User: The target is the large ribosomal subunit protein eL31 from Candidatus Aenigmatarchaeota archaeon, and the binder is a nanobody, numbered sequentially along its chain.

Target: MTTKEIVYTIPLRKAKKKERNKRANAAIKIVREFLQRHMKVDKVKIDNKINEFIWERGMHKIPSKVKVKAIKNENIADTTLFED

Starting design: QVQLQESGGGLVQAGGSLRLSCAVSGSIFSSLDFDWYRQAPGKQRELVASLPTDGITGYADSVKGRFTITRDNAKNTVYLQMNSLKPEDTAVYYCHADLGGSPRSPDRPDYWGQGTQVTVSS

Computed backbone of the complex, before any changes:
Amino acid sequence: MTTKEIVYTIPLRKAKKKERNKRANAAIKIVREFLQRHMKVDKVKIDNKINEFIWERGMHKIPSKVKVKAIKNENIADTTLFED
Amino acid sequence: QVQLQESGGGLVQAGGSLRLSCAVSGSIFSSLDFDWYRQAPGKQRELVASLPTDGITGYADSVKGRFTITRDNAKNTVYLQMNSLKPEDTAVYYCHADLGGSPRSPDRPDYWGQGTQVTVSS
Repeated sequence: MTTKEIVYTIPLRKAKKKERNKRANAAIKIVREFLQRHMKVDKVKIDNKINEFIWERGMHKIPSKVKVKAIKNENIADTTLFED
Repeated sequence: QVQLQESGGGLVQAGGSLRLSCAVSGSIFSSLDFDWYRQAPGKQRELVASLPTDGITGYADSVKGRFTITRDNAKNTVYLQMNSLKPEDTAVYYCHADLGGSPRSPDRPDYWGQGTQVTVSS
């Protein structure tokens, strides 16, 4: 049995290139797709705190990166916002 | 056929450093995602560091700021630089690789090395 729990710093630069009213949703999509690829899972459970962090200043002014702790459980990655 | 061979383990005093190497045979080195795992006696094997082909590294919280994973494509070698070592880092360390690509293939082949022992004394 192998435990896969890891912290990634995920760049959100591509979401900042989107139309202002779509940037926050694009950022969430970037996080989900990044973790699907890097954690090798089909599903990612995005924690509410990650969502809150990305939307903190509205959908138009998103952060340039987000630090996420991800835990793999079979084919699903559970997530939390990683705070230093 | 991909084969992984770890080296660089040993006995080190707490606060010290070691660099682990993982020599990789085969022609697909640049297409592989690499990880380091570790397993202490009686514990589950845990992911320590991840280096996918896109270069965006990940680390376990317990090694944050102390360990660095890198690759050298010219030497077909992956490294784990371990600084500020603690007795809790004592484990067998394993190099792991799988093909980068579709995240939805649970059957993708993966490759493991035999492991190298790291022992950190107080």

How does this design sit on the target?

Model: The prediction gives it no reliable placement. All structures and outcomes here are computed and judged at the interface, not measured. Each design is compared with the template, meaning the best design so far.

User: What do I56F and G58D do in the binder's CDR2?

Model: The predicted effect is negative. They add an aromatic ring and an acid, but the binder still has no settled pose, so no contact explains the decline.

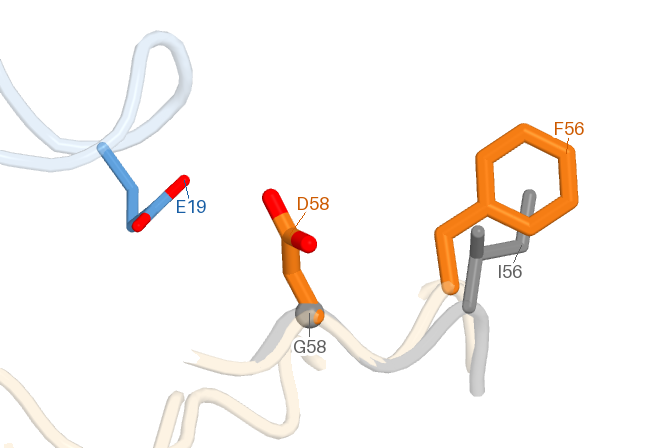
I56F and G58D near target E19, with old side chains in gray, new ones in orange and target residues in blue. Dashes in these pictures mark polar contacts in a single prediction; the discussion ignores those that don't recur across predictions.

User: How about S50M with I56M, also in CDR2?

Model: This design is a poorer predicted binder. Methionine offers flexible nonpolar surface, yet two of them leave the placement as uncertain as before.

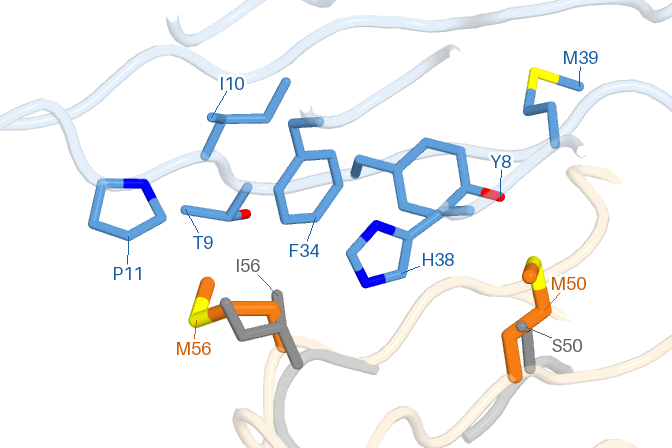
S50M and I56M with target residues including Y8, F34 and H38.

User: And D33E in CDR1?

Model: Predicted affinity decreases. The side chain keeps its charge and gains one carbon, but without a dependable pose the reason is unclear.

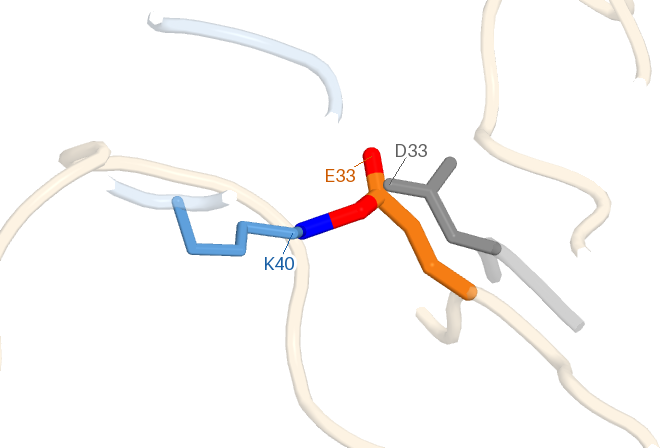
D33E beside target K40.

User: What happens with T57V in CDR2?

Model: It is computed to be unfavorable. Valine keeps threonine's branched shape while replacing its hydroxyl with a methyl. The binding mode stays unresolved, and the starting design remains the template.

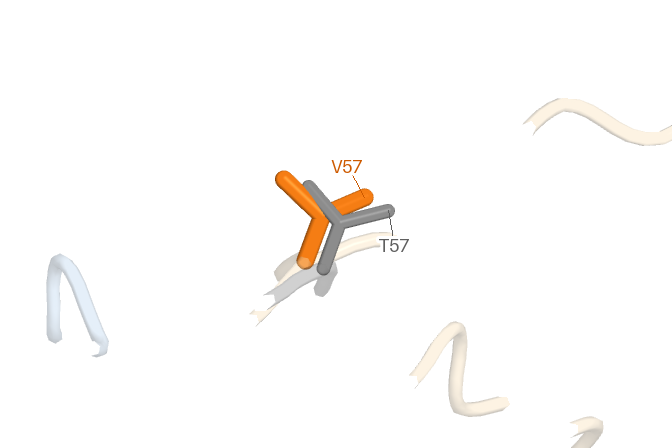
T57V, with no target residue close enough to draw.

User: What about P52F in the same loop?

Model: Predicted affinity increases greatly, and this design becomes the template. A defined pose appears, with binder F52 packed against target Y8, on a strand, and H38, on a helix. The phenyl ring plausibly fills space between these aromatic side chains that proline cannot reach, and removing proline may also free the loop backbone.

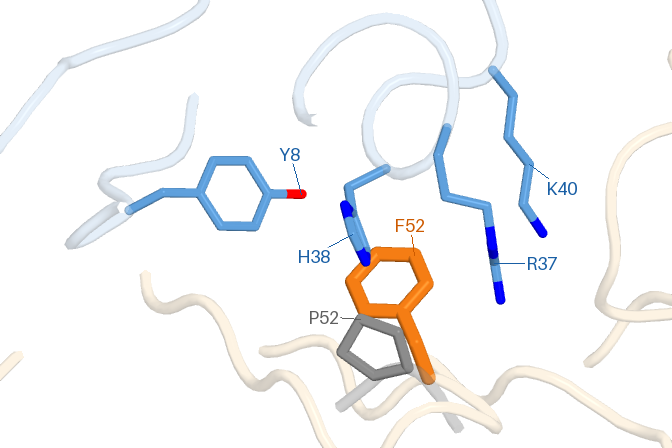
P52F with target Y8, R37, H38 and K40.

User: How does G58V fare on that template?

Model: It is predicted to bind worse. Binder G58 only grazes target I6, V7 and Y8, whereas valine packs against I6 and Y8. However, the binder's framework loses Y37 packing on target T2, Q44 packing on target T3, and the backbone hydrogen bond from R45 to T3. The added bulk seems to loosen the hold on the target's N-terminal strand.

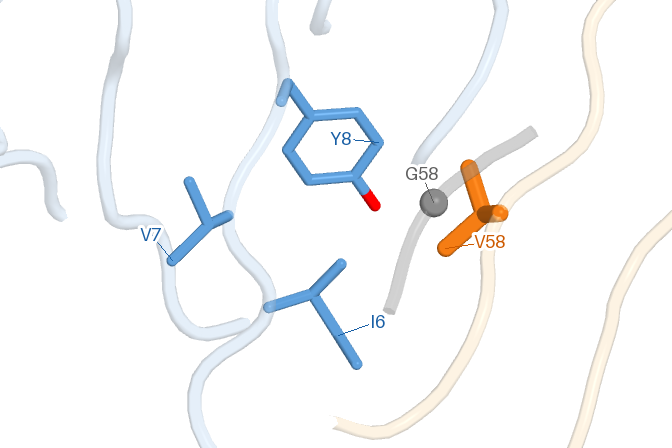
G58V beside target I6, V7 and Y8.

User: And D54Q together with G58F?

Model: The predicted effect is strongly negative. In the template, binder D54 packs on target H38 and hydrogen bonds to it, while G58 lies lightly against the target strand. With a neutral amide and a large ring in their places, the pose becomes unreliable. Either the altered hydrogen bonding or crowding could be responsible.

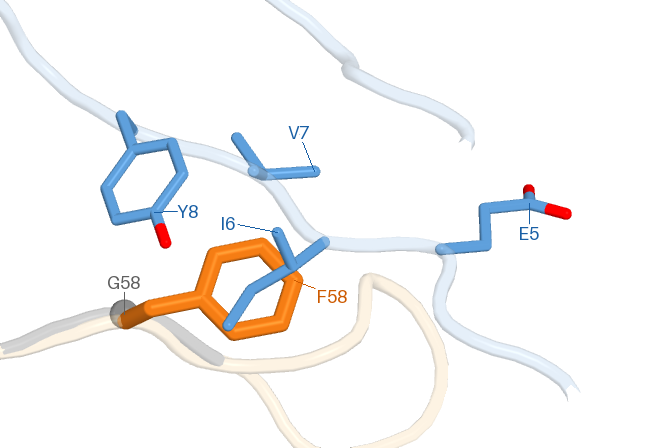
G58F overlaid on the template's pose, with target E5, I6, V7 and Y8.

User: What of T53L in CDR2 with R108Y in CDR3?

Model: That design is a much poorer predicted binder, and its placement is uncertain. Binder T53 hydrogen bonds to target R37, which leucine's side chain cannot do. Binder R108 sits near the like charge of target K40, so tyrosine might offer relief, but any such benefit is hidden in this pair.

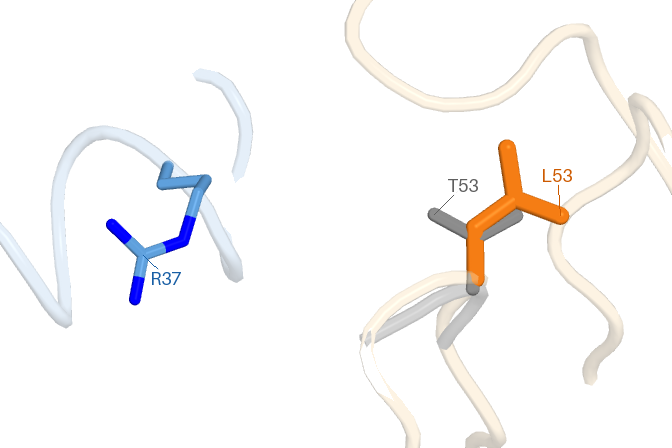
T53L beside target R37.

User: Suppose D33E is paired with D98Y in CDR3?

Model: Predicted affinity decreases sharply. In the template, binder D33 forms salt bridges with target R37 and K40, and binder D98 forms another with K40. One acid is lengthened, the other is removed, and no clear pose survives. Disrupted charge pairing is a likely cause, though the two substitutions cannot be separated.

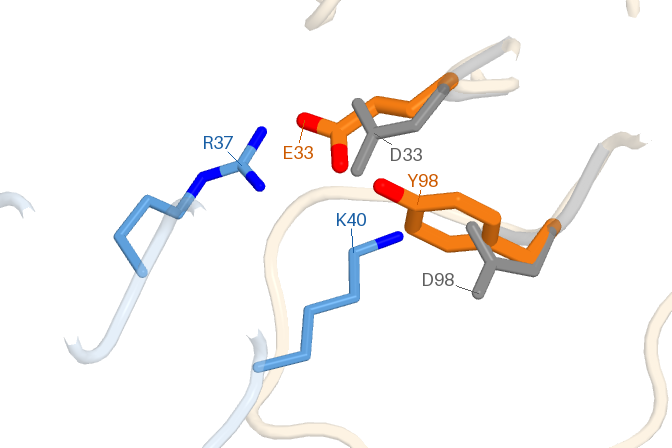
D33E and D98Y overlaid on the template's pose, with target R37 and K40.

User: What do Y59E in CDR2 and D98E do?

Model: The predicted effect is about neutral, so the template stays. Binder position 59 keeps its hydrogen bond to target V7, a backbone-to-backbone link that needs no particular side chain. Binder E98 keeps the salt bridge with target K40 and also packs against it. Target R37 trades its salt bridge with binder D33 for a salt bridge and packing with binder D54, and binder K64 now touches target K67.

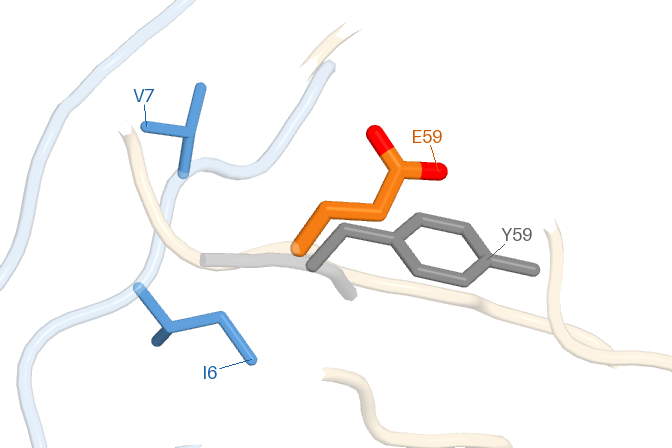
Y59E beside target I6 and V7.

User: How about T57S and G58R?

Model: They are computed to be highly unfavorable. Binder T57 just brushes target Y8, and serine makes no consistent contact. Binder R58 packs on target I6 and Y8, but the pose shifts. Target K40 switches its salt bridge from binder D33 to D35, while target K4 pairs with binder D61 and comes near the like charge of binder K64. Binder Y37 and Q44 lose their packing on target T2 and M1, respectively. Accommodating the long arginine may drive this rearrangement.

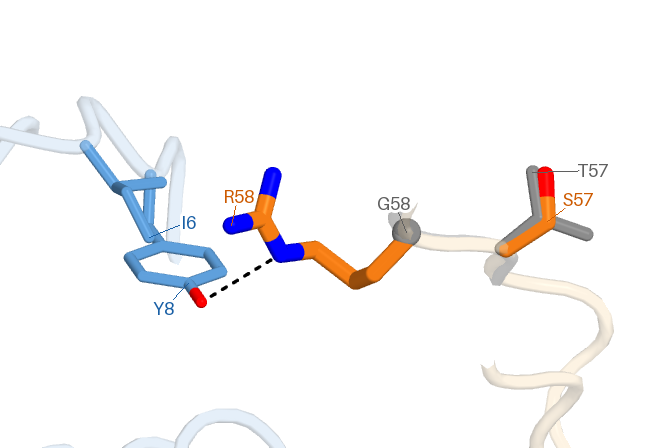
G58R and T57S with target I6 and Y8, the old binder overlaid on the new pose.

User: And F52E with I56V?

Model: This design is predicted to bind far worse. In the template, binder F52 and I56 both pack on target Y8 and H38, and I56 also reaches target F34. Putting a charge at one position and shortening the other leaves no trustworthy pose, which suggests this aromatic patch needs nonpolar cover.

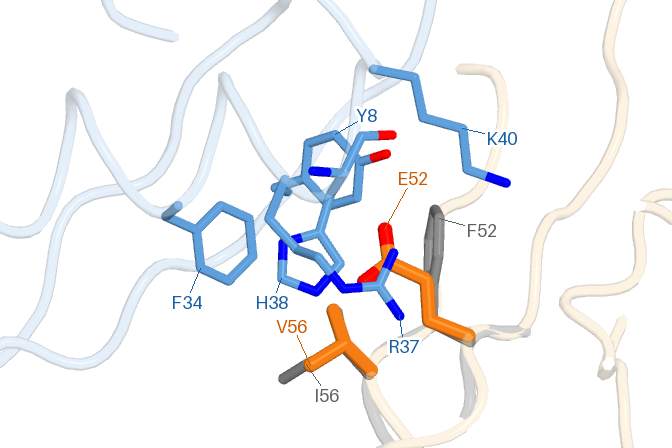
F52E and I56V overlaid on the template's pose, with target Y8, F34, R37, H38 and K40.

User: What does R104Y do in CDR3?

Model: The predicted effect is positive, and the template now carries P52F and R104Y. Binder R104 packs on target K40 and V41 and hydrogen bonds to the K40 backbone and to N75, but it also lies near the positive charge of target K72. Tyrosine gives up those hydrogen bonds and packs on target K40, V41, D42 and N75. Broader packing without the repulsion probably outweighs the loss.

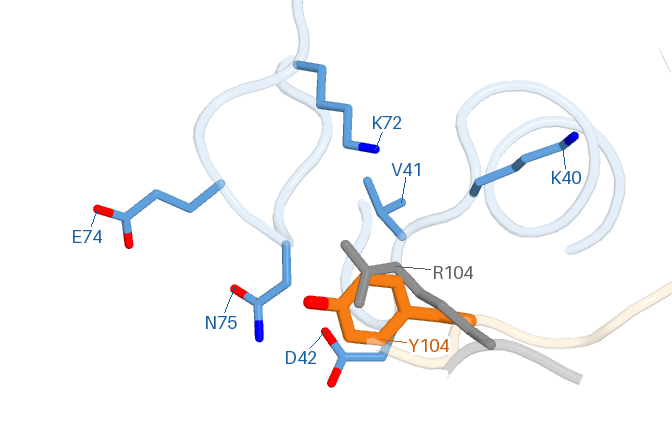
R104Y with target K40, V41, D42, K72, E74 and N75.

User: How does G58V behave with Y104 present?

Model: Predicted affinity decreases steeply. Valine again turns glycine's faint contact into packing on target I6 and Y8. Again the framework pays, with binder Y37 leaving target T2 and binder Q44 leaving target M1 and T3. The local gain apparently costs more than it returns in this setting.

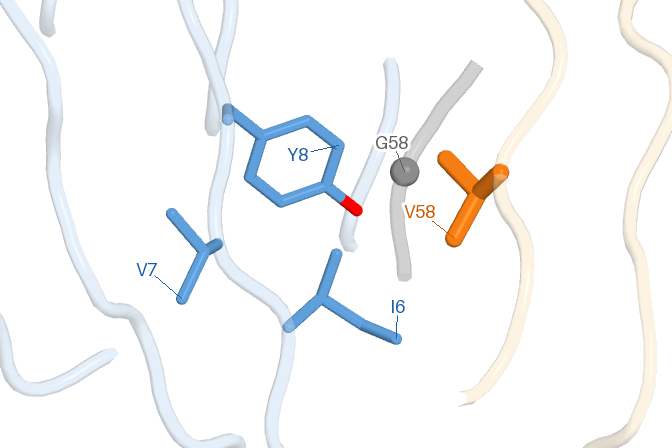
G58V next to target I6, V7 and Y8.

User: What about I56L by itself?

Model: It makes a far poorer predicted binder. Binder I56 nestles against target Y8, F34 and H38, whereas the leucine design has no definite placement. The two residues are equally large and both nonpolar, so the position of the branch may matter to how this CDR2 fits.

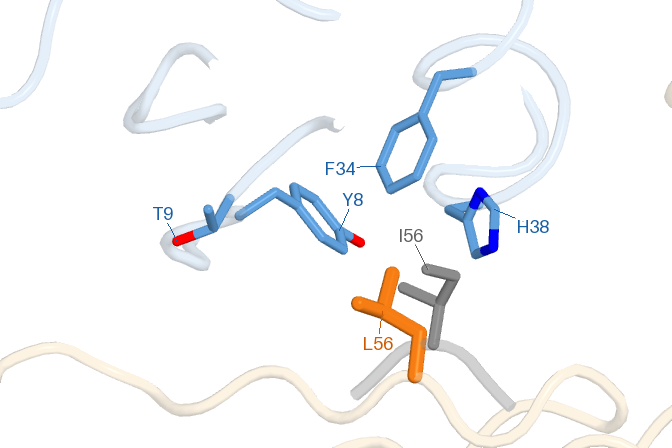
I56L with target Y8, T9, F34 and H38.

User: And D54E?

Model: It is computed to be very unfavorable. Binder D54 hydrogen bonds to target H38 and packs against it, and with glutamate the pose is no longer dependable. Since the charge is unchanged, the shorter reach of aspartate is probably what suits this spot.

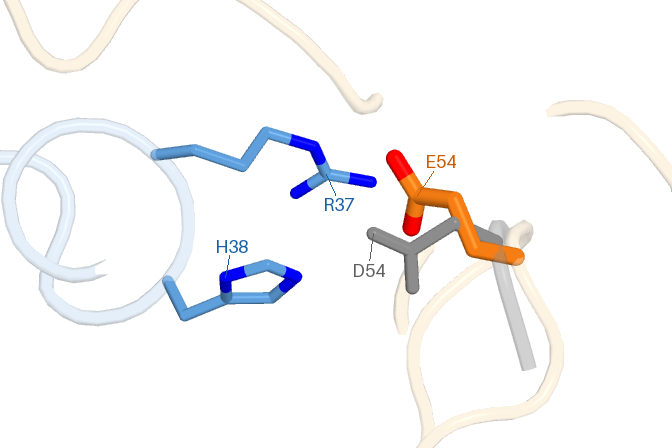
D54E overlaid on the template's pose, with target R37 and H38.

User: What happens with D98E and G101D, both in CDR3?

Model: Predicted affinity is essentially unchanged, and neither is carried forward. Binder E98 packs on target K40 and forms a salt bridge with it, as D98 does. Binder D101, like the glycine, hardly meets target R37, so its charge gains no salt bridge. A new backbone hydrogen bond from binder L99 to target K40 brings no evident net benefit.

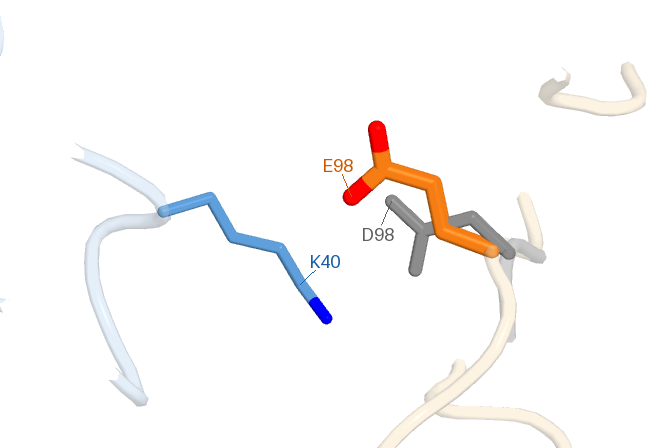
D98E beside target K40.

User: What if I56L and G58V are made together?

Model: The design is predicted to bind better and becomes the template, although each substitution alone is strongly unfavorable in the same predicted comparison. Binder L56 keeps isoleucine's packing on target Y8, F34 and H38. Binder V58 packs on target I6 and Y8 where glycine scarcely reaches, and this time the framework contacts hold.

There are losses: binder F52 leaves target Y8, binder D54 stops packing on target H38, and binder Y59 loses its backbone hydrogen bond to target V7. The contacts do not fully explain the gain, but leucine and valine may fit around target Y8 in a way that requires both.

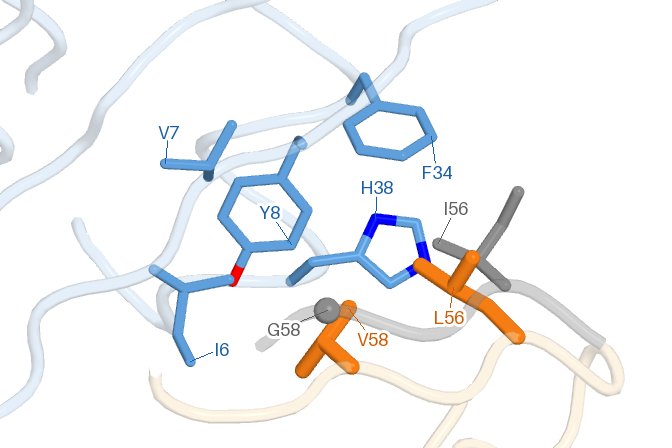
I56L and G58V with target I6, V7, Y8, F34 and H38.

User: And F52A with Y104R?

Model: The predicted effect is negative and large. The template's F52 packs on target H38, and its Y104 on target K40, V41 and D42. Removing both rings leaves the binder without a reliable pose. This agrees with the earlier results at both positions, though it does not show each one's share.

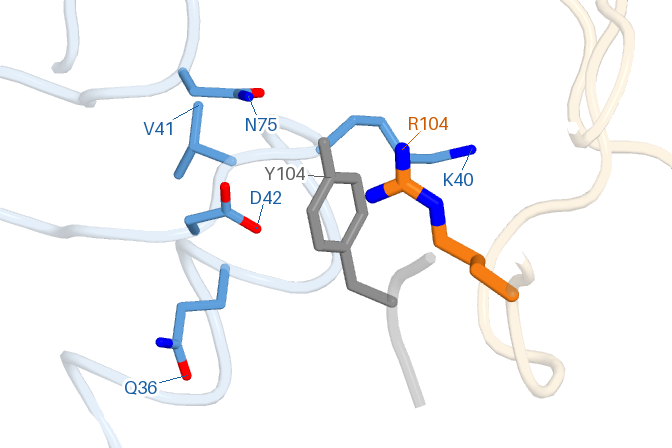
Y104R overlaid on the template's pose, with target Q36, K40, V41, D42 and N75.

User: Which design is best overall?

Model: The one carrying P52F, I56L, G58V and R104Y. It is predicted to bind far better than the starting design, with a confidently modelled interface.

Final design: QVQLQESGGGLVQAGGSLRLSCAVSGSIFSSLDFDWYRQAPGKQRELVASLFTDGLTVYADSVKGRFTITRDNAKNTVYLQMNSLKPEDTAVYYCHADLGGSPYSPDRPDYWGQGTQVTVSS

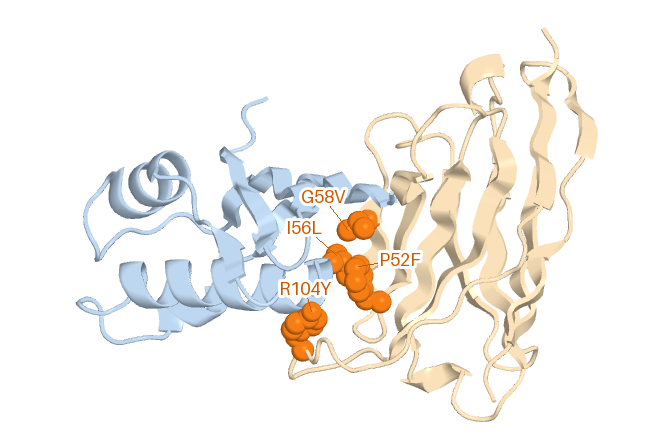
The whole final complex, with the target in pale blue, the binder in pale orange and side chains that differ from the start as orange spheres.

User: So what does this target want from a binder?

Model: The predictions favor nonpolar cover over target I6, Y8, F34 and H38. Binder F52 supplies a ring against H38, with L56 and V58 covering the rest. Those two are favored as a pair, so neighboring positions are worth varying together. In CDR3, an uncharged aromatic at binder 104 suits the target's K40 to D42 loop better than arginine.

Around that packing, the predictions favor acids facing the target's positive charges: binder D33 for target R37 and K40, and binder D98 for K40, where glutamate also appears tolerated. Short polar side chains complete the site, with binder T53 hydrogen bonding to target R37 and binder D54 to target H38.

The framework matters too. Binder R45 and L47 make backbone hydrogen bonds to the target's N-terminal segment, while binder Y37, Q44 and L47 pack along it. The predictions argue against bulk at binder 58 that disturbs this grip, and against lengthening D54. Designs that drop the ring at 52, the hydroxyl at 53 or the acid at 98 also fare poorly in prediction, though each of those losses comes with a second substitution.